# Fitting a minibinder to a DUF2591 domain-containing protein

Let's begin with a tryptophan. It sat in a helix of our target, a DUF2591 domain-containing protein from Nitrosomonadaceae, and both helices of a 64-residue minibinder rested against it.

Here is the target: MKVSELKDELLDYWVAKASDIAEVHVVDSNCLVNGSRWKPSVDWAQGGPIIEREGINLSHSLEPGSEHCTAYMRSGRHRQKGLTPLIAAMRCYVDFKFGDAVTD

And here is the starting binder: SRYREFLERQARRLRRMLQQLEQVRQSGTPEAERAFQRYMRNALRQWAEWGEQILEEEEEEEEQ

This is the structural model for those sequences.
């Protein structure tokens, strides 16, 4: 699956894998880390520390009809897009750790 | 106009950002708050740049 297509609980799952979290699984469309909800792609309390720690940069395209965020590492690499800054940033993080595609 | 519509979209974004700021302050760590504040600062800068570009394009179209 392309990282650019990851969303919701599947994106959150791969963010946990990128962080070397061993106890992560998806139950009823929820990603759980050690039994607790894990949603860095929508929750700044969880995604913000990843952005800060990894130095992920964000930019915005605000053109009507094509508004989106782009995230990239300081090198300018691992560029990923998302409708929100957290989605873009979490895709960028997964891309950084695993490249632009992930496998089951 | 395109500029007015742009501003209305940014106003809705700003309201959402204020809600997110409250959530981060209540349940986040200092690191999460710093990351969110950096995001806010960069977003506001880019909003200004995009708004100015739209205004320039509208002025050019009116002159032609």
């Amino acid at each position: 699956m392309k990282v650019s297509e990851l969303k919701d609980e599947l994106l959150d799952y791969w963010v946990a894998k990128a962080s070397d979290i061993a106890e992560v699984h998806v139950v009823d469309s929820n990603c759980l880390v050690n039994g607790s909800r894990w949603k860095p792609s929508v929750d700044w309390a969880q995604g913000g520390p990843i952005i800060e720690r990894e130095g992920i940069n964000l930019s915005h395209s605000l053109e009507p009809g094509s508004e989106h965020c782009t995230a990239y590492m300081r090198s300018g690499r691992h560029r990923q897009k998302g409708l929100t800054p957290l989605i873009a940033a979490m895709r960028c993080y997964v891309d950084f750790k695993f490249g632009d595609a992930v496998t089951d | 106009s395109r500029y007015r519509e742009f501003l209305e979209r940014q106003a809705r974004r700003l309201r959402r950002m204020l809600q997110q700021l409250e959530q981060v302050r209540q349940s986040g760590t200092p690191e999460a708050e710093r990351a969110f504040q950096r995001y806010m600062r960069n977003a506001l800068r880019q909003w200004a740049e995009w708004g100015e570009q739209i205004l320039e394009e509208e002025e050019e179209e009116e002159e032609q």

That tryptophan was the target's W44, contacted by the binder's V24, F36 and Y39. Nearby lay a helical patch formed by the target's A45, G48 and P49. The binder's second helix ran from there, past a target strand carrying H60, to a target loop carrying L62 and E67.

Every structure and every verdict on binding that follows came from computation, and none from experiment. Each candidate made one or two swaps in the binder and was compared with the best design so far.

## A32L

With the first swap, A32L, the modelled interface deteriorated. The binder's A32, in the second helix, had nestled against the target's A45 and P49. With leucine there, the complex could not be placed reliably, so we have no new contacts to inspect. A plausible reading is that the helices came too close for a larger side chain.

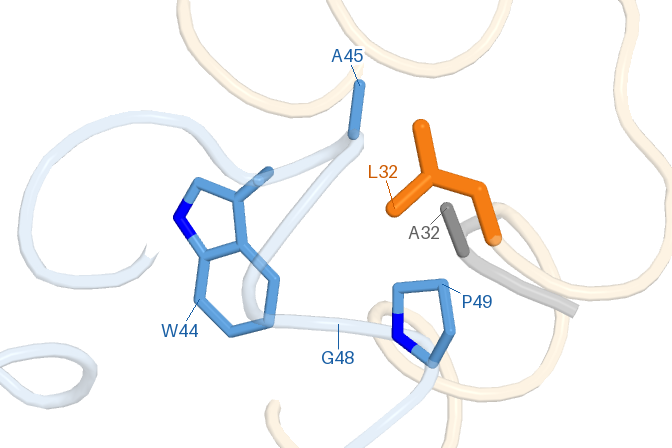
A32L beside the target's W44, A45, G48 and P49, with the old side chain in gray, the new one in orange and target residues in blue. Dashes in these pictures mark polar contacts in a single prediction; only those that persist from model to model count as bonds in the text.

## A32N and F36I

Pairing A32N with F36I gave weaker predicted binding. The alanine had rested on the target's A45 and P49, and the phenylalanine, one turn along, on its W44. The new arrangement was uncertain. Asparagine added size and polarity, while isoleucine removed an aromatic ring, and either could have been responsible.

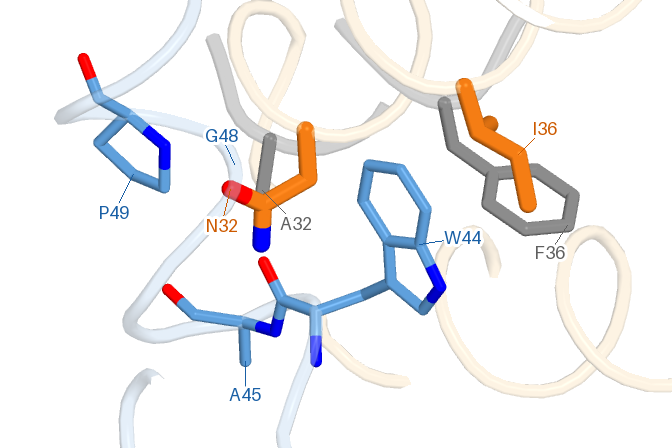
A32N and F36I, with the target's W44, A45, G48 and P49.

## R38Y

R38Y left the modelled interaction essentially unchanged. The arginine, on the second helix, had only grazed the target's E52, and the tyrosine only grazed its N57, although the binder's Y39 picked up the target's L58. One marginal contact seemed to have replaced another, and the starting design stayed in place.

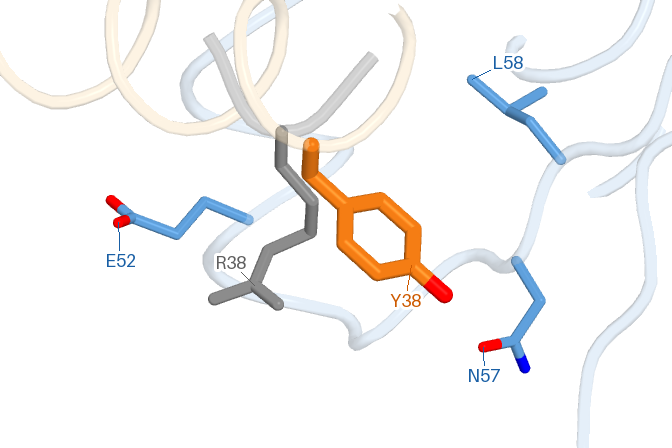
R38Y, with the target's E52, N57 and L58.

## Y39D

Next door, Y39D was predicted to destabilize the complex severely. Consider what that tyrosine had been doing: it spanned the target's W44, H60 and P85, all ring-bearing residues. Aspartate is short and charged, and is costly to shield from water without a partner. No dependable pose emerged, probably because it could not fill the space the ring had occupied.

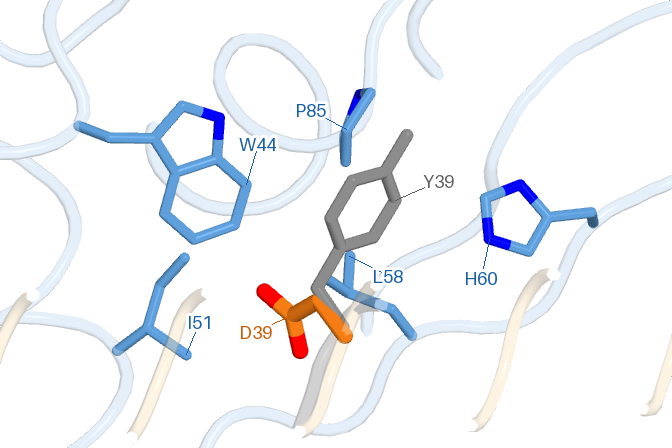
Y39D laid onto the earlier design's pose, with the target's W44, I51, L58, H60 and P85.

## A35S

The candidate carrying A35S was predicted to bind more weakly. The binder's A35 had lain against the target's G48 and E52, and the serine version gave no trustworthy placement. Glycine has no side chain, so a neighboring helix can approach it closely. Even one added hydroxyl may have been unwelcome in so snug a spot.

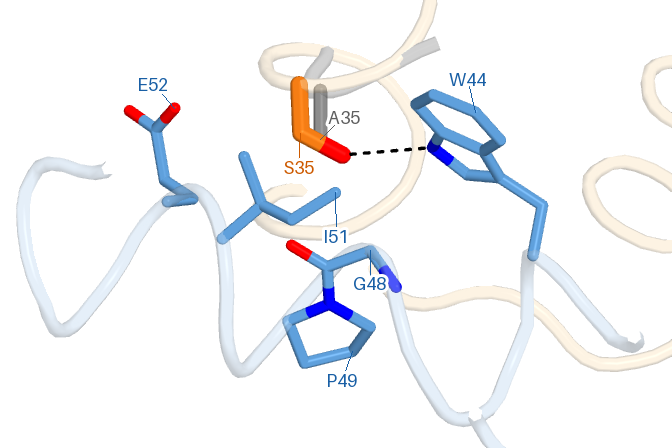
A35S, with the target's W44, G48, P49, I51 and E52.

## W47F

With W47F, the modelled interface improved. The tryptophan, late in the second helix, had leaned on the target's L62, whereas the phenylalanine only brushed it. Notice, though, that the binder's Q10 and R13 now reached L62, and its N42 took over from Q46 in hydrogen bonding to the backbone of the target's H60. The binder's R13 lost its salt bridge to the target's E67, and its A32 left the target's A45.

Perhaps the smaller ring let the first helix settle around the leucine. This became the best design so far, and F47 was carried forward.

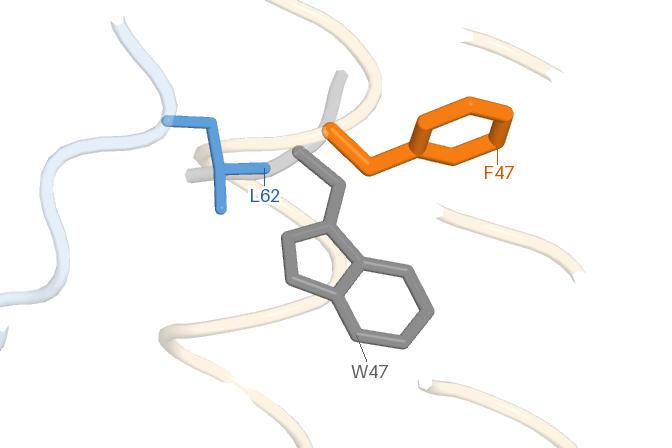
W47F, with the target's L62.

## A32L alongside F47

On this new background, A32L made predicted binding far weaker. The binder's alanine had still been resting on the target's P49, and leucine again left the pose unresolved. The rearrangement around L62 had apparently opened no extra room at this end.

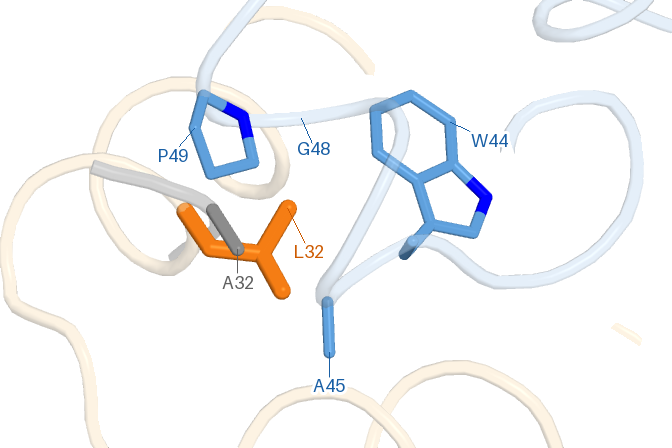
A32L laid onto the earlier design's pose, with the target's W44, A45, G48 and P49.

## T29V and Q46V

Together, T29V and Q46V were predicted to stabilize the complex. Binder position 29, in the loop between the helices, skimmed the target's A45 and P49 before and after. Position 46, in the second helix, likewise kept its contact with the target's H60 and L62.

Elsewhere, contacts only disappeared: the binder's A32 eased off the target's P49, its W50 left P64, and its N42 lost the hydrogen bond to H60. So the contacts did not explain the gain. Both swaps put nonpolar side chains beside largely nonpolar surfaces, which may have helped, but neither was tested alone. Both valines joined the best design so far.

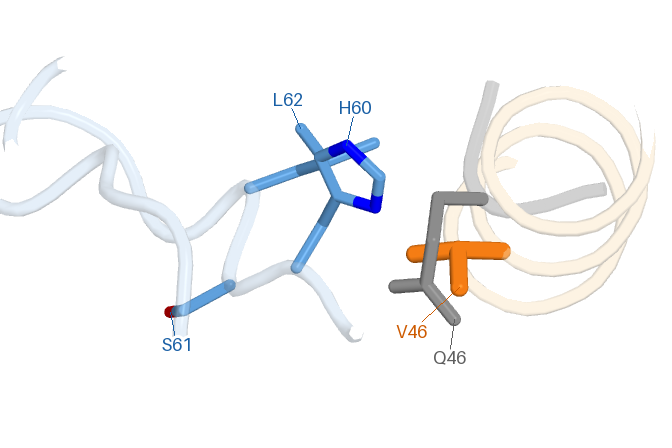
Q46V, with the target's H60, S61 and L62.

## A32R and Y39F

The modelled interaction got much weaker with A32R and Y39F. The binder's A32 had been lightly touching the target's W44, A45, G48 and P49, while its Y39 lay against W44, L58, H60 and P85. Afterward, neither position could be located with confidence. The leucine results make a long arginine the natural suspect, but we cannot tell whether losing the tyrosine's hydroxyl also mattered.

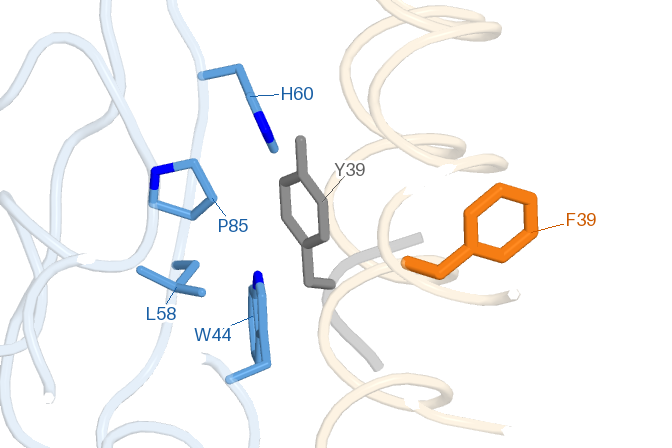
Y39F laid onto the earlier design's pose, with the target's W44, L58, H60 and P85.

## A35S alongside V29, V46 and F47

In this setting, A35S weakened predicted binding once more. The alanine had fitted against the target's W44, G48 and I51. The serine kept G48 and I51 and formed hydrogen bonds to W44 and the backbone of G48, while the binder's A32 gained packing and a backbone hydrogen bond with W44.

Why would new hydrogen bonds not help? A hydroxyl gives up its bonds to water when it is buried, and these replacements may not have repaid that cost. The alanine stayed.

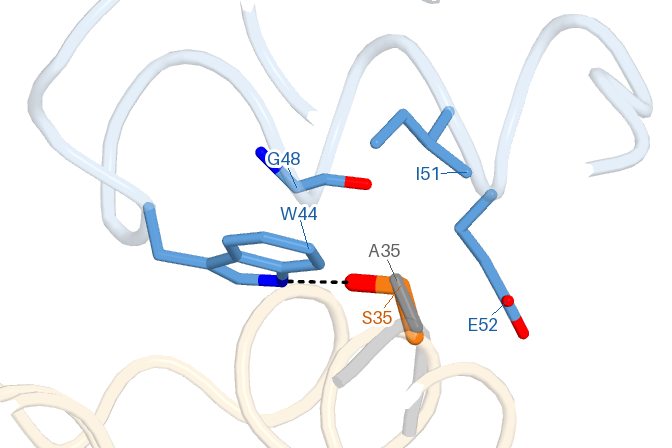
A35S, with the target's W44, G48, I51 and E52.

## A32M

A32M caused the modelled interface to deteriorate sharply. Alanine had made only glancing contact with the target's W44, A45, G48 and P49, and methionine produced no credible pose. Since this flexible side chain fared poorly just as the branched leucine had, size looked like the common problem. Light contact need not mean spare room.

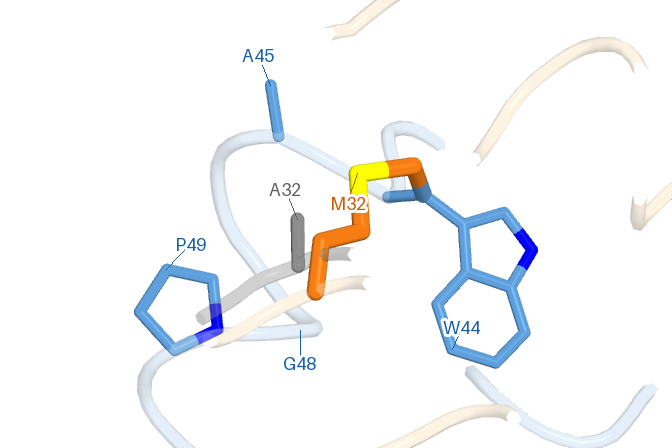
A32M, with the target's W44, A45, G48 and P49.

## A43S

With A43S, the design was predicted to bind more tightly. The alanine, midway along the second helix, had hardly reached the target's H60. Serine both pressed against it and hydrogen bonded to it. The binder's V29 also settled onto the target's A45 and its F47 onto L62, while its V46 lost H60.

Compare this with position 35. The chemical change was identical, but here the hydroxyl met a histidine, which can donate or accept a hydrogen bond, and apparently had space to do so. S43 became part of the best design so far.

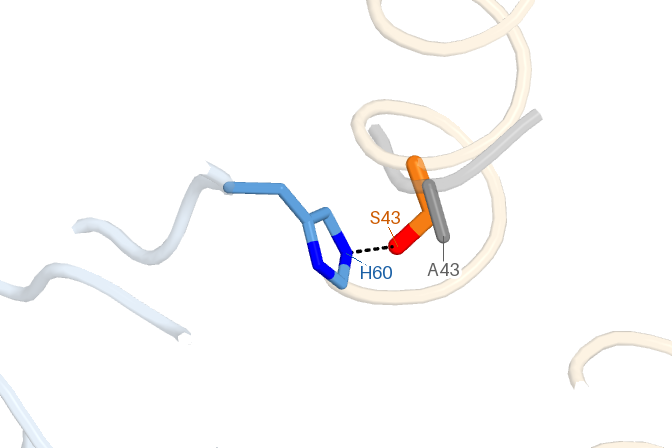
A43S, with the target's H60.

## F36Q

Predicted binding was far weaker after F36Q. Glutamine still lay against the target's W44, as phenylalanine had, but the binder's V29 lost the target's A45 and its F47 lost L62. A flexible, polar amide was probably a poor substitute for a flat, nonpolar ring against tryptophan. That would also fit the earlier candidate containing F36I, though its second swap clouded the comparison.

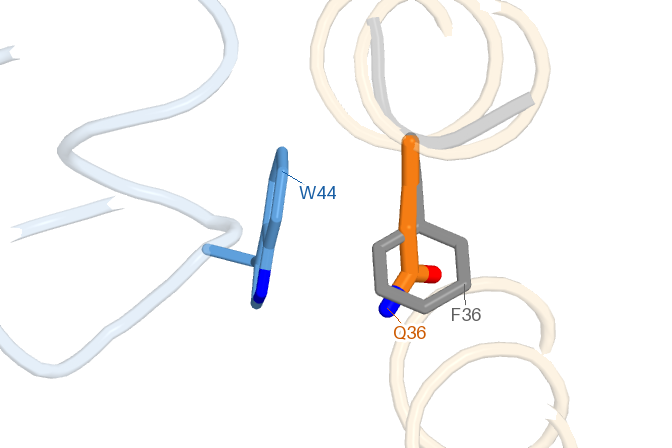
F36Q, with the target's W44.

## S27T and Q53R

Combining S27T with Q53R made no appreciable difference to the modelled interface. At the end of the first helix, threonine rested on the target's A45, which serine had only skimmed. Binder position 53 had no lasting target contact in either form.

The binder's R13 gained a hydrogen bond to the target's H60, and its V29 and A32 gained packing on P49 and W44, respectively. Against that, its R9 lost the salt bridge to the target's E67, its Y39 left W44, and its S43 lost the hydrogen bond to H60. Gains and losses seemed to cancel, and neither swap was kept.

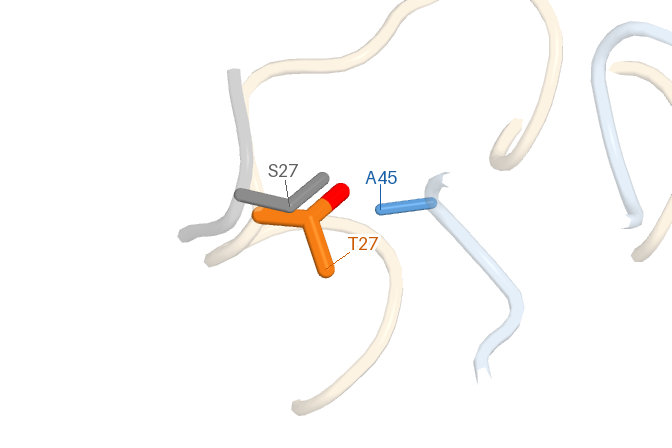
S27T, with the target's A45.

## R45Q and Q53R

When R45Q accompanied Q53R, the modelled interaction got weaker. Neither of these second-helix positions held onto the target, before or after. The binder's N42 moved its hydrogen bond from the backbone of the target's L58 to that of H60, its W50 gained P64, and its R13 lost the salt bridge to E67. Any effect was presumably indirect, and these shifts gave no clear explanation.

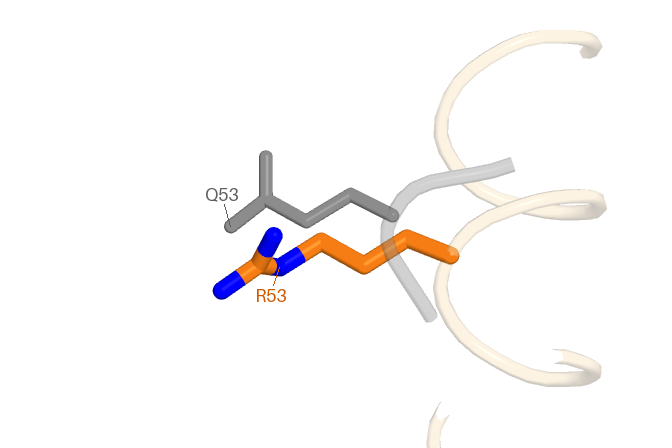
Q53R, with no target residue close enough to be drawn.

## Q20H

Q20H was predicted to destabilize the complex substantially. The glutamine, in the first helix, had just brushed the target's W44, and histidine packed against it. The binder's R9 also gained the target's P64, and its V46 regained H60. However, its V29 lost the target's A45, its F47 lost L62, and its S43 lost the hydrogen bond to H60. An extra ring beside W44 may have nudged the whole binder out of its better fit.

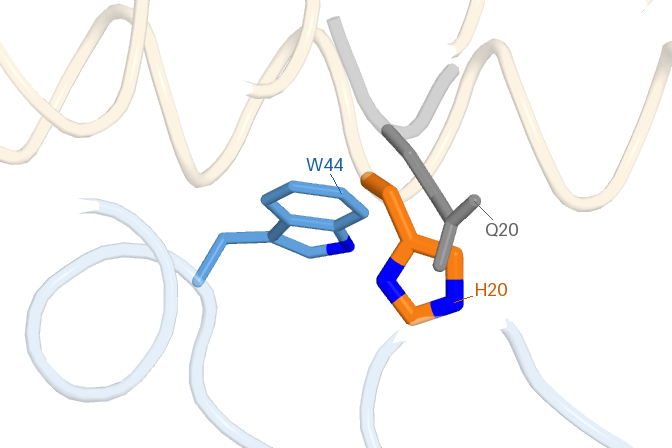
Q20H, with the target's W44.

## What this target wants from a binder

The overall best design carried T29V, A43S, Q46V and W47F. It was predicted to bind far more tightly than the starting design, with a confidently modelled interface.

Here is its sequence: SRYREFLERQARRLRRMLQQLEQVRQSGVPEAERAFQRYMRNSLRVFAEWGEQILEEEEEEEEQ

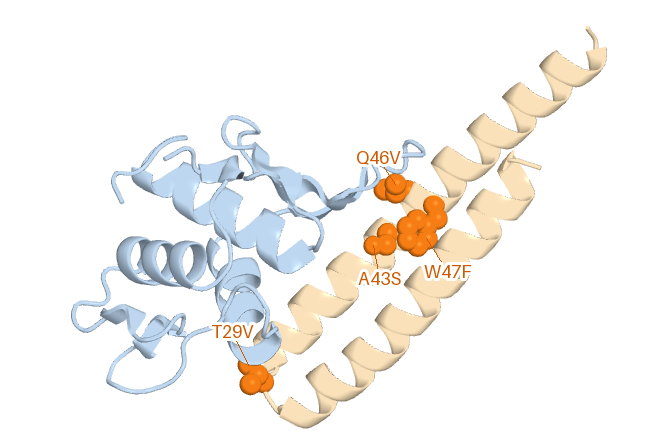
The whole final complex, with the target in pale blue, the binder in pale orange and the side chains that differ from the start as orange spheres.

So what should we take home? The predictions favored aromatic side chains at binder positions 36 and 39, with F36 on the target's W44 and Y39 spanning W44, L58, H60 and P85. Beside them, they favored alanine at positions 32 and 35, where the binder passed close to the target's G48 and P49.

At the target's H60, the preferred partner was a small hydrogen-bonding side chain, the binder's S43. Around the target's L62, the predictions favored phenylalanine over tryptophan at position 47, in a cluster with the binder's F6, Q10, V46 and W50. Valines at positions 29 and 46 were favored as a pair. Salt bridges completed the modelled interface, joining the binder's R9 and R13 to the target's E67 and its R34 and R38 to E52, although R38 had been replaceable in the starting design.

The predictions argued against bulk at position 32, a hydroxyl at 35, glutamine at 36, aspartate at 39 and histidine at 20. Above all, a new contact was no guarantee of a better modelled interface: each had to be weighed against what it buried and what it displaced.